# Editing a nanobody against a pyridoxamine 5-phosphate oxidase-related protein

The target is the pyridoxamine 5-phosphate oxidase-related FMN-binding protein of a Deltaproteobacteria bacterium.

Target sequence: MKRECLTKAAVLAEKGAYLLVTTAASNGYPHVAPAARLRLSSNEERVAVDAWFCPGTLENLKENEKVDLVVWDSTLDEGYQLLGKCQGVEDLALLNGYDASLSEKAGLPEVERRIQIRIEKVIPFQRGSHTDQEEC

Starting nanobody, numbered sequentially along the chain: QVQLVESGGGLVQAGGSLRLSCAASGFTFKIMQMAWYRQAPGKEREWVAAIDSSGGNTKYADSVKGRFTISRDNAKNTVYLQMNSLKPEDTAVYYCYVRLDRGYWGQGTQVTVSA

All structures and binding outcomes here are computed predictions, and none has been checked by experiment.

## I31→N and M32→W

What happens when the binder's CDR1 takes I31→N and M32→W? Predicted affinity rises sharply, and this mutant becomes the parent sequence.

Methionine touches only the target's V89, whereas tryptophan also reaches L58, L61 and K62, probably covering this largely hydrophobic patch more fully. Asparagine keeps isoleucine's backbone pairing with target V89 and adds hydrogen bonds to E65 and the C86 backbone. Either edit, or both, could account for the gain.

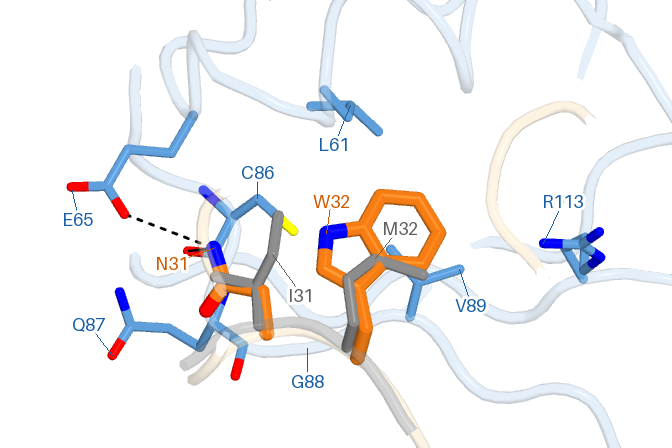
I31→N and M32→W near target L61, E65, C86 and V89, with old side chains gray, new ones orange and target residues blue. The close-ups each come from a single predicted structure, whose polar contacts are dashed; a bond that most other predictions lack is treated as absent in the text.

## L100→V and D101→S

How does CDR3 respond to the smaller side chains of L100→V and D101→S? Predicted affinity rises, so both edits are carried forward.

Valine retains leucine's contacts with target K62 and R113 and also meets L58 and E59. Serine gives up aspartate's salt bridge to target K62, but rests against P55 and hydrogen-bonds to E59, where two negative charges previously sat close together. The contributions of the two edits cannot be separated.

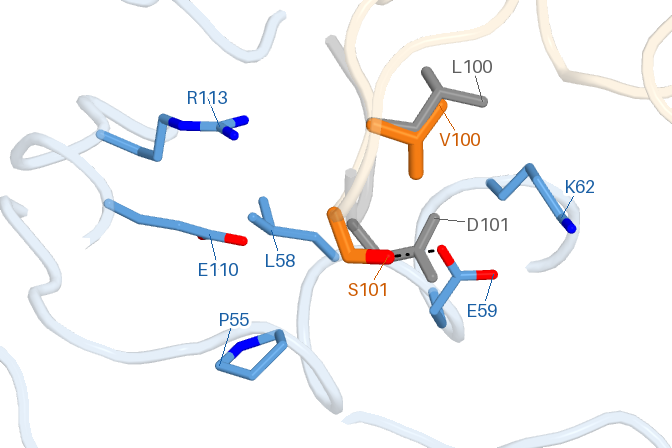
L100→V and D101→S beside target P55, L58, E59 and K62.

## W32→Y, S53→D, V100→E and Y104→N

What comes of combining W32→Y, S53→D, V100→E and Y104→N? Predicted affinity falls steeply, and the mutant cannot be placed reliably on the target.

In the parent sequence, S53 hydrogen-bonds to target E90 and V100 lies against target E59, so both new acids may meet repulsion. Tyrosine may also cover less of tryptophan's patch, while the binder's Y104 only grazes the target to begin with.

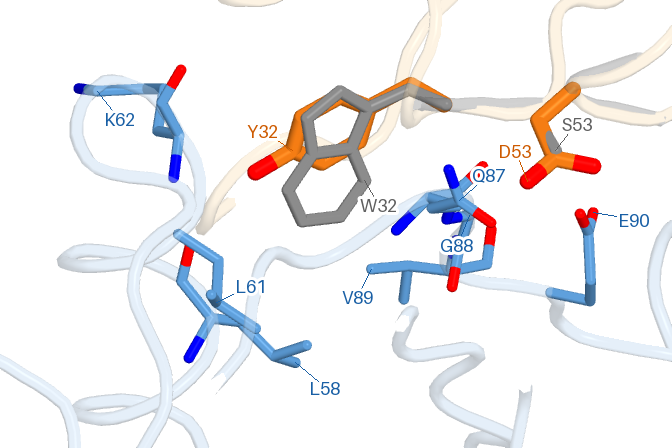
W32→Y and S53→D overlaid on the parent's pose, near target L58, L61, V89 and E90.

## Q33→N and S54→N

Do the asparagines of Q33→N and S54→N help or hurt? There is a large fall in predicted affinity.

The binder's Q33 lies along target E90, D91 and L95 and hydrogen-bonds to the D91 backbone. In this mutant the shorter asparagine scarcely reaches that stretch, and the salt bridge from binder R99 to target D91 disappears. Position 54 makes no lasting contact either way, which suggests position 33 is involved without proving it.

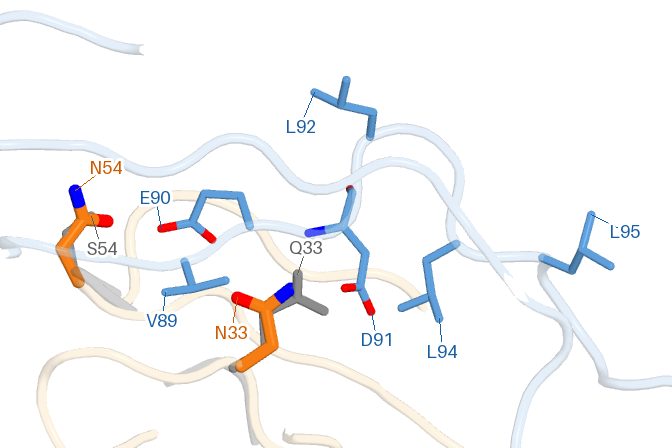
Q33→N and S54→N with target V89, E90, D91 and L95.

## G26→D, W32→D, D52→N and R99→K

Where do G26→D, W32→D, D52→N and R99→K take the design? Predicted affinity falls far below that of the parent sequence, leaving no trustworthy model of the complex.

Aspartate at 32 would put a small, charged group against the target's hydrophobic L58, L61 and V89, a likely penalty. Lysine at 99 keeps the positive charge but may not reproduce arginine's salt bridge to target D91. No single edit can be blamed.

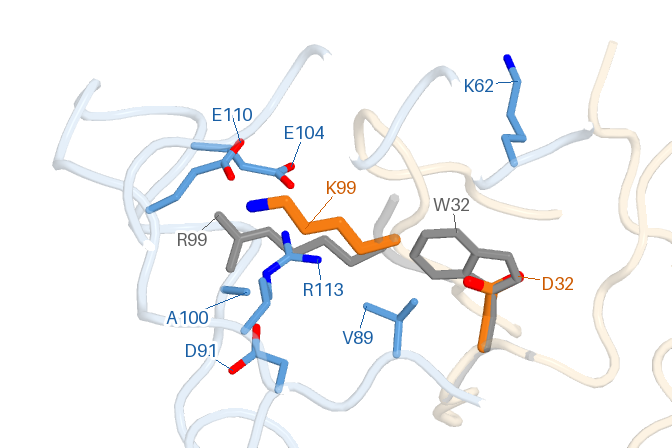
R99→K and W32→D overlaid on the parent's pose, near target K62, V89, D91 and R113.

## Q33→W and K59→S

What if the binder takes Q33→W and K59→S? Predicted affinity falls heavily, and the binding geometry is uncertain.

Both original residues touch target L95. Tryptophan may be too bulky for the spot where glutamine bonds to the target's D91 backbone, and serine is probably too short to replace lysine's contact.

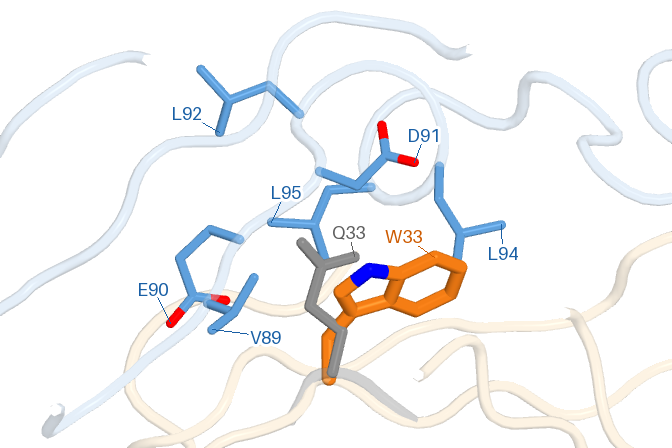
Q33→W overlaid on the parent's pose, beside target E90, D91 and L95.

## K30→R, Q33→N, S53→T and S101→D

How does a mutant with K30→R, Q33→N, S53→T and S101→D fare? Its predicted affinity rises, making it the new parent sequence.

Arginine preserves the salt bridge to target E65. Asparagine keeps glutamine's contacts and adds a hydrogen bond to target E90. Threonine still bonds to E90 and, with its extra methyl group, also sits against it and G88. Aspartate regains the salt bridge to target K62, despite the nearby E59.

Q33→N has now appeared in both a loss and a gain, so its fit seems to depend on the accompanying edits.

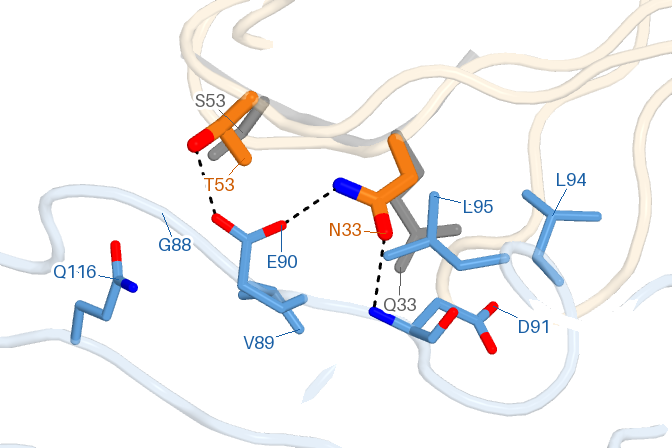
Q33→N and S53→T beside target G88, E90, D91 and L95.

## N33→K and R102→K

What do the lysines of N33→K and R102→K bring? Predicted affinity falls a long way, and no dependable binding mode emerges.

The binder's R102 has no stable target contact, so suspicion rests on position 33. Lysine might seem to suit the target's acidic E90 and D91, but it is probably too long to recreate asparagine's hydrogen bonds.

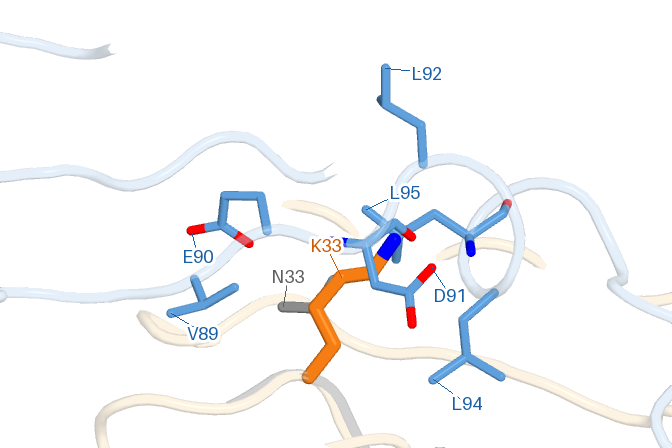
N33→K overlaid on the parent's pose, near target E90, D91 and L95.

## R30→Y and R99→Q

What follows when R30→Y and R99→Q remove two positive charges? The result is a steep fall in predicted affinity, with the mutant's placement unresolved.

In the parent sequence, R30 forms a salt bridge with target E65 and R99 with target D91. Neutral side chains can supply neither, which plausibly matters on such an acidic surface.

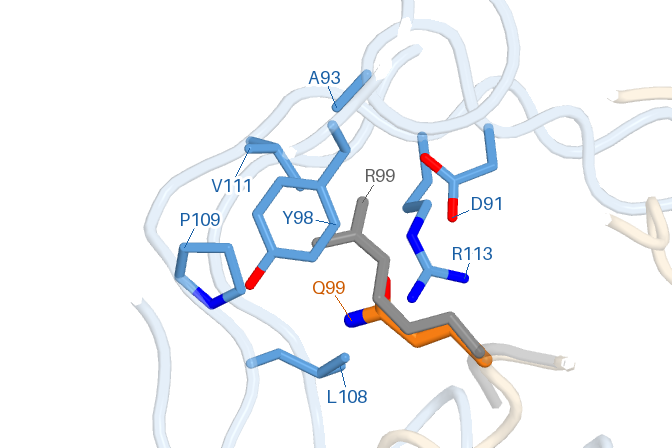
R99→Q overlaid on the parent's pose, near target D91, Y98 and R113.

## D52→P and R99→L

How do the nonpolar replacements D52→P and R99→L compare with the parent sequence? Predicted affinity falls.

Proline removes a negative charge beside target E90 and touches L95. Leucine nestles among target Y98, P109, V111 and R113, but arginine's salt bridge to D91 is gone. The added hydrophobic contact may not repay that loss, although proline could also strain CDR2.

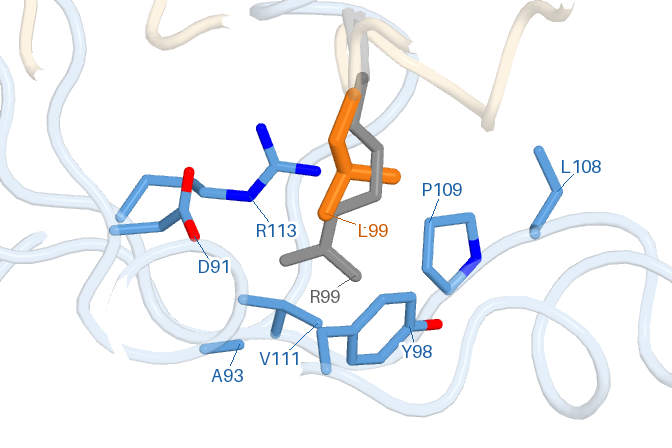
R99→L among target D91, Y98, P109, V111 and R113.

## N31→I and W32→F

Which way do N31→I and W32→F move the prediction? Modelled affinity falls.

Isoleucine keeps the backbone pairing with target V89 and touches L61, but loses the hydrogen bond to the C86 backbone. Phenylalanine contacts only V89, giving up target L58 and L61. An aromatic ring alone seems unable to match tryptophan's reach, though either edit may carry the cost.

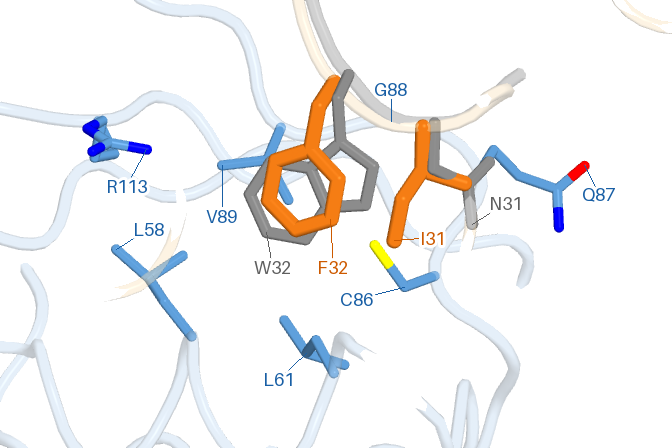
N31→I and W32→F near target L58, L61, C86 and V89.

## G26→S and F27→L

What is the effect of G26→S and F27→L, at the start of CDR1? Predicted affinity falls with this pair.

Position 26 still only brushes target K62 and E63, and leucine meets K62 as phenylalanine does, so the local contacts do not explain the result. Farther away, binder Y37 and A50 lose touch with target L94, possibly reflecting a shift in how the nanobody sits.

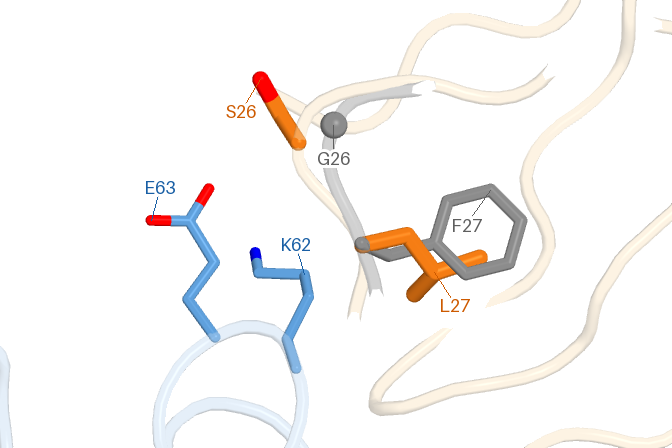
G26→S and F27→L beside target K62 and E63.

## G26→L and R99→E

How does the design take to G26→L and R99→E? Predicted affinity falls sharply, and the complex cannot be modelled with confidence.

Reversing the charge at 99 would turn the salt bridge with target D91 into a repulsion, which the nearby target R113 may not offset. Losing the flexible glycine could also disturb CDR1.

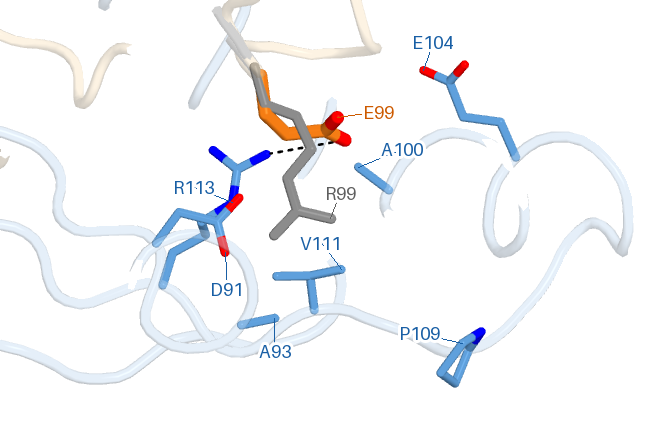
R99→E with target D91, E104, V111 and R113.

## F27→E, W32→Q, A35→L and G103→D

What do F27→E, W32→Q, A35→L and G103→D do together? They produce a large fall in predicted affinity, with no credible bound arrangement.

The parent sequence sets F27 against target K62 and W32 against target L58, L61 and V89, and polar replacements probably cover these surfaces poorly. Leucine at 35 may also crowd target L94, which alanine already touches.

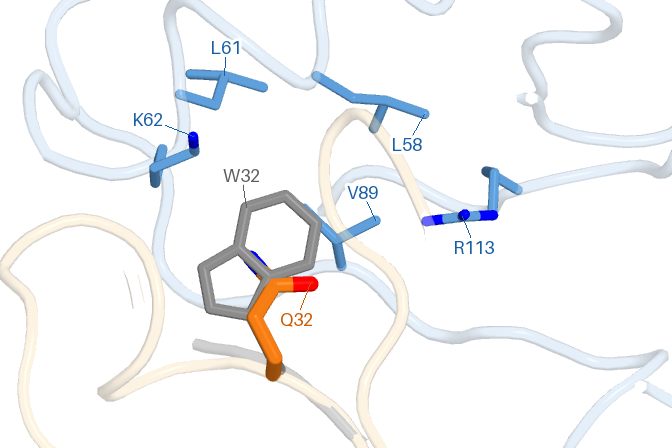
W32→Q overlaid on the parent's pose, near target L58, L61 and V89.

## F27→Y and Y97→V

What if the binder gains one tyrosine and loses another, through F27→Y and Y97→V? Predicted affinity falls.

Tyrosine at 27 maintains the contact with target K62. Valine at 97, however, no longer reaches target L94 and A100, and binder R99 loses contact with target Y98 and R113. The shortened side chain at 97 is the likelier cause.

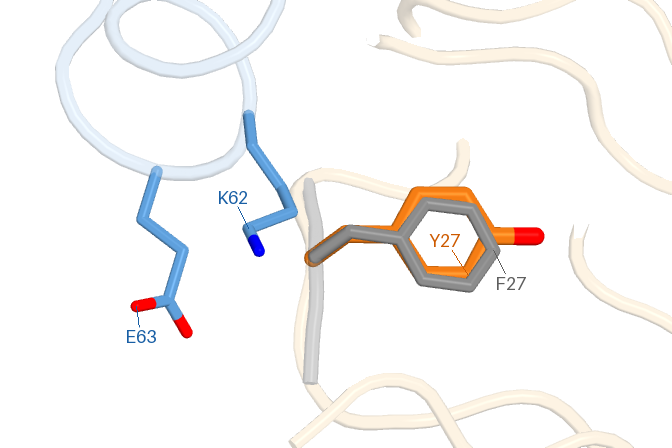
F27→Y beside target K62 and E63.

## R30→I and Y97→D

Where does pairing R30→I with Y97→D lead? Predicted affinity falls greatly, and where the mutant would sit is unclear.

Isoleucine cannot form arginine's salt bridge to target E65. Aspartate would replace the ring lying against target L94 and A100 with a charge that is costly to bury. Both edits may contribute.

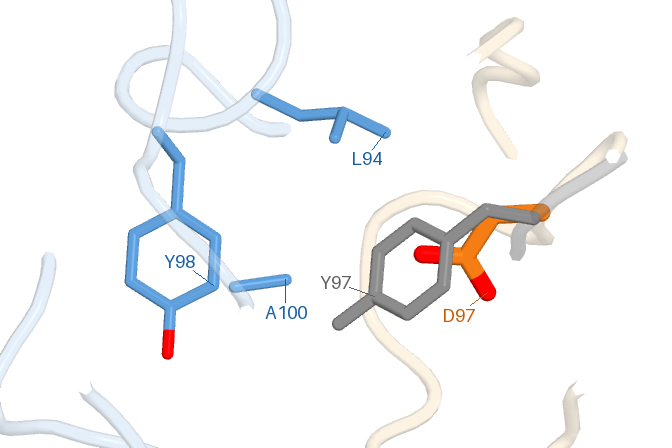
Y97→D overlaid on the parent's pose, near target L94, Y98 and A100.

## N33→Q and D101→T

What happens with N33→Q and D101→T? Predicted affinity falls by a wide margin.

Glutamine keeps the bond to the target's D91 backbone but loses the one to E90. Threonine trades the salt bridge with target K62 for a hydrogen bond to the P55 backbone, and binder Y104 also lets go of K62. An earlier parent sequence carries Q33 with a neutral residue at 101, so these contacts do not fully explain the size of the fall.

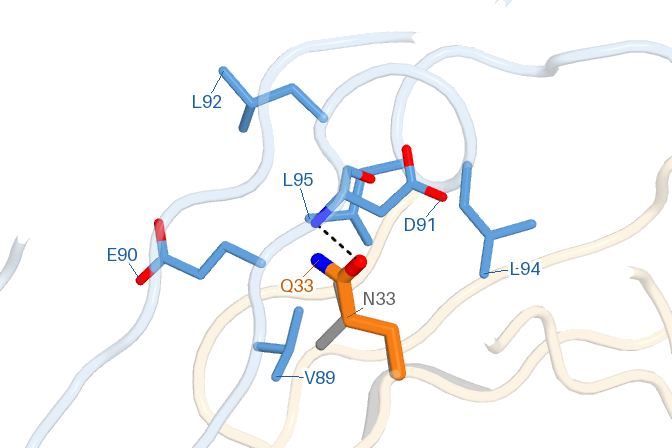
N33→Q beside target E90, D91 and L95.

## N31→I and V100→D

How does a mutant carrying N31→I and V100→D perform? Its predicted affinity falls.

Aspartate gains a salt bridge to target K62, but binder V2 and F27 lose contact with that lysine, and T28 loses its backbone pairing with it. Isoleucine again forfeits the bond to the target's C86 backbone. The new charge pair apparently does not make up for these losses.

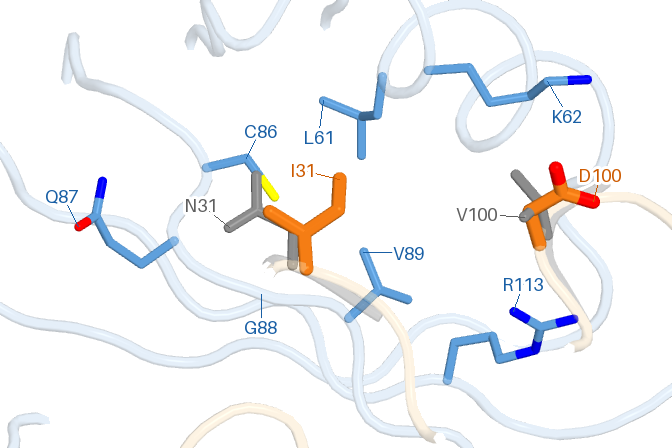
N31→I and V100→D near target K62, C86, V89 and R113.

## What this target wants from a binder

The best design is the mutant made with K30→R, Q33→N, S53→T and S101→D, whose predicted affinity is far above the starting nanobody's. Its net edits are K30→R, I31→N, M32→W, Q33→N, S53→T and L100→V.

Final sequence: QVQLVESGGGLVQAGGSLRLSCAASGFTFRNWNMAWYRQAPGKEREWVAAIDTSGGNTKYADSVKGRFTISRDNAKNTVYLQMNSLKPEDTAVYYCYVRVDRGYWGQGTQVTVSA

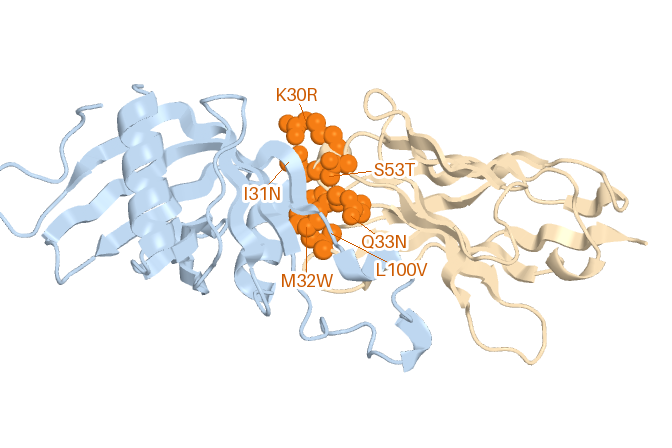
The final complex, with the target pale blue, the binder pale orange and side chains that differ from the start as orange spheres.

The predictions favor a CDR1 with a positive residue at 30 for target E65, asparagine at 31 to bond along the target's C86–V89 strand, and tryptophan at 32 to span target L58, L61 and V89. Position 33 suits an amide directed at the target's D91 backbone, with asparagine favored in the final setting, where it and binder T53 both bond to target E90.

In CDR3, they favor tyrosine at 97 against target L94 and A100, arginine at 99 for target D91, and valine at 100 and aspartate at 101 beside target K62. The binder's A35, Y37, W47, A50 and K59 complete the surface around target L94 and L95.

Because every mutant combines edits, the warnings are inferences. The predictions argue against smaller or charged residues at 32, tryptophan or lysine at 33, acids at 100, and giving up either the ring at 97 or the arginine at 99.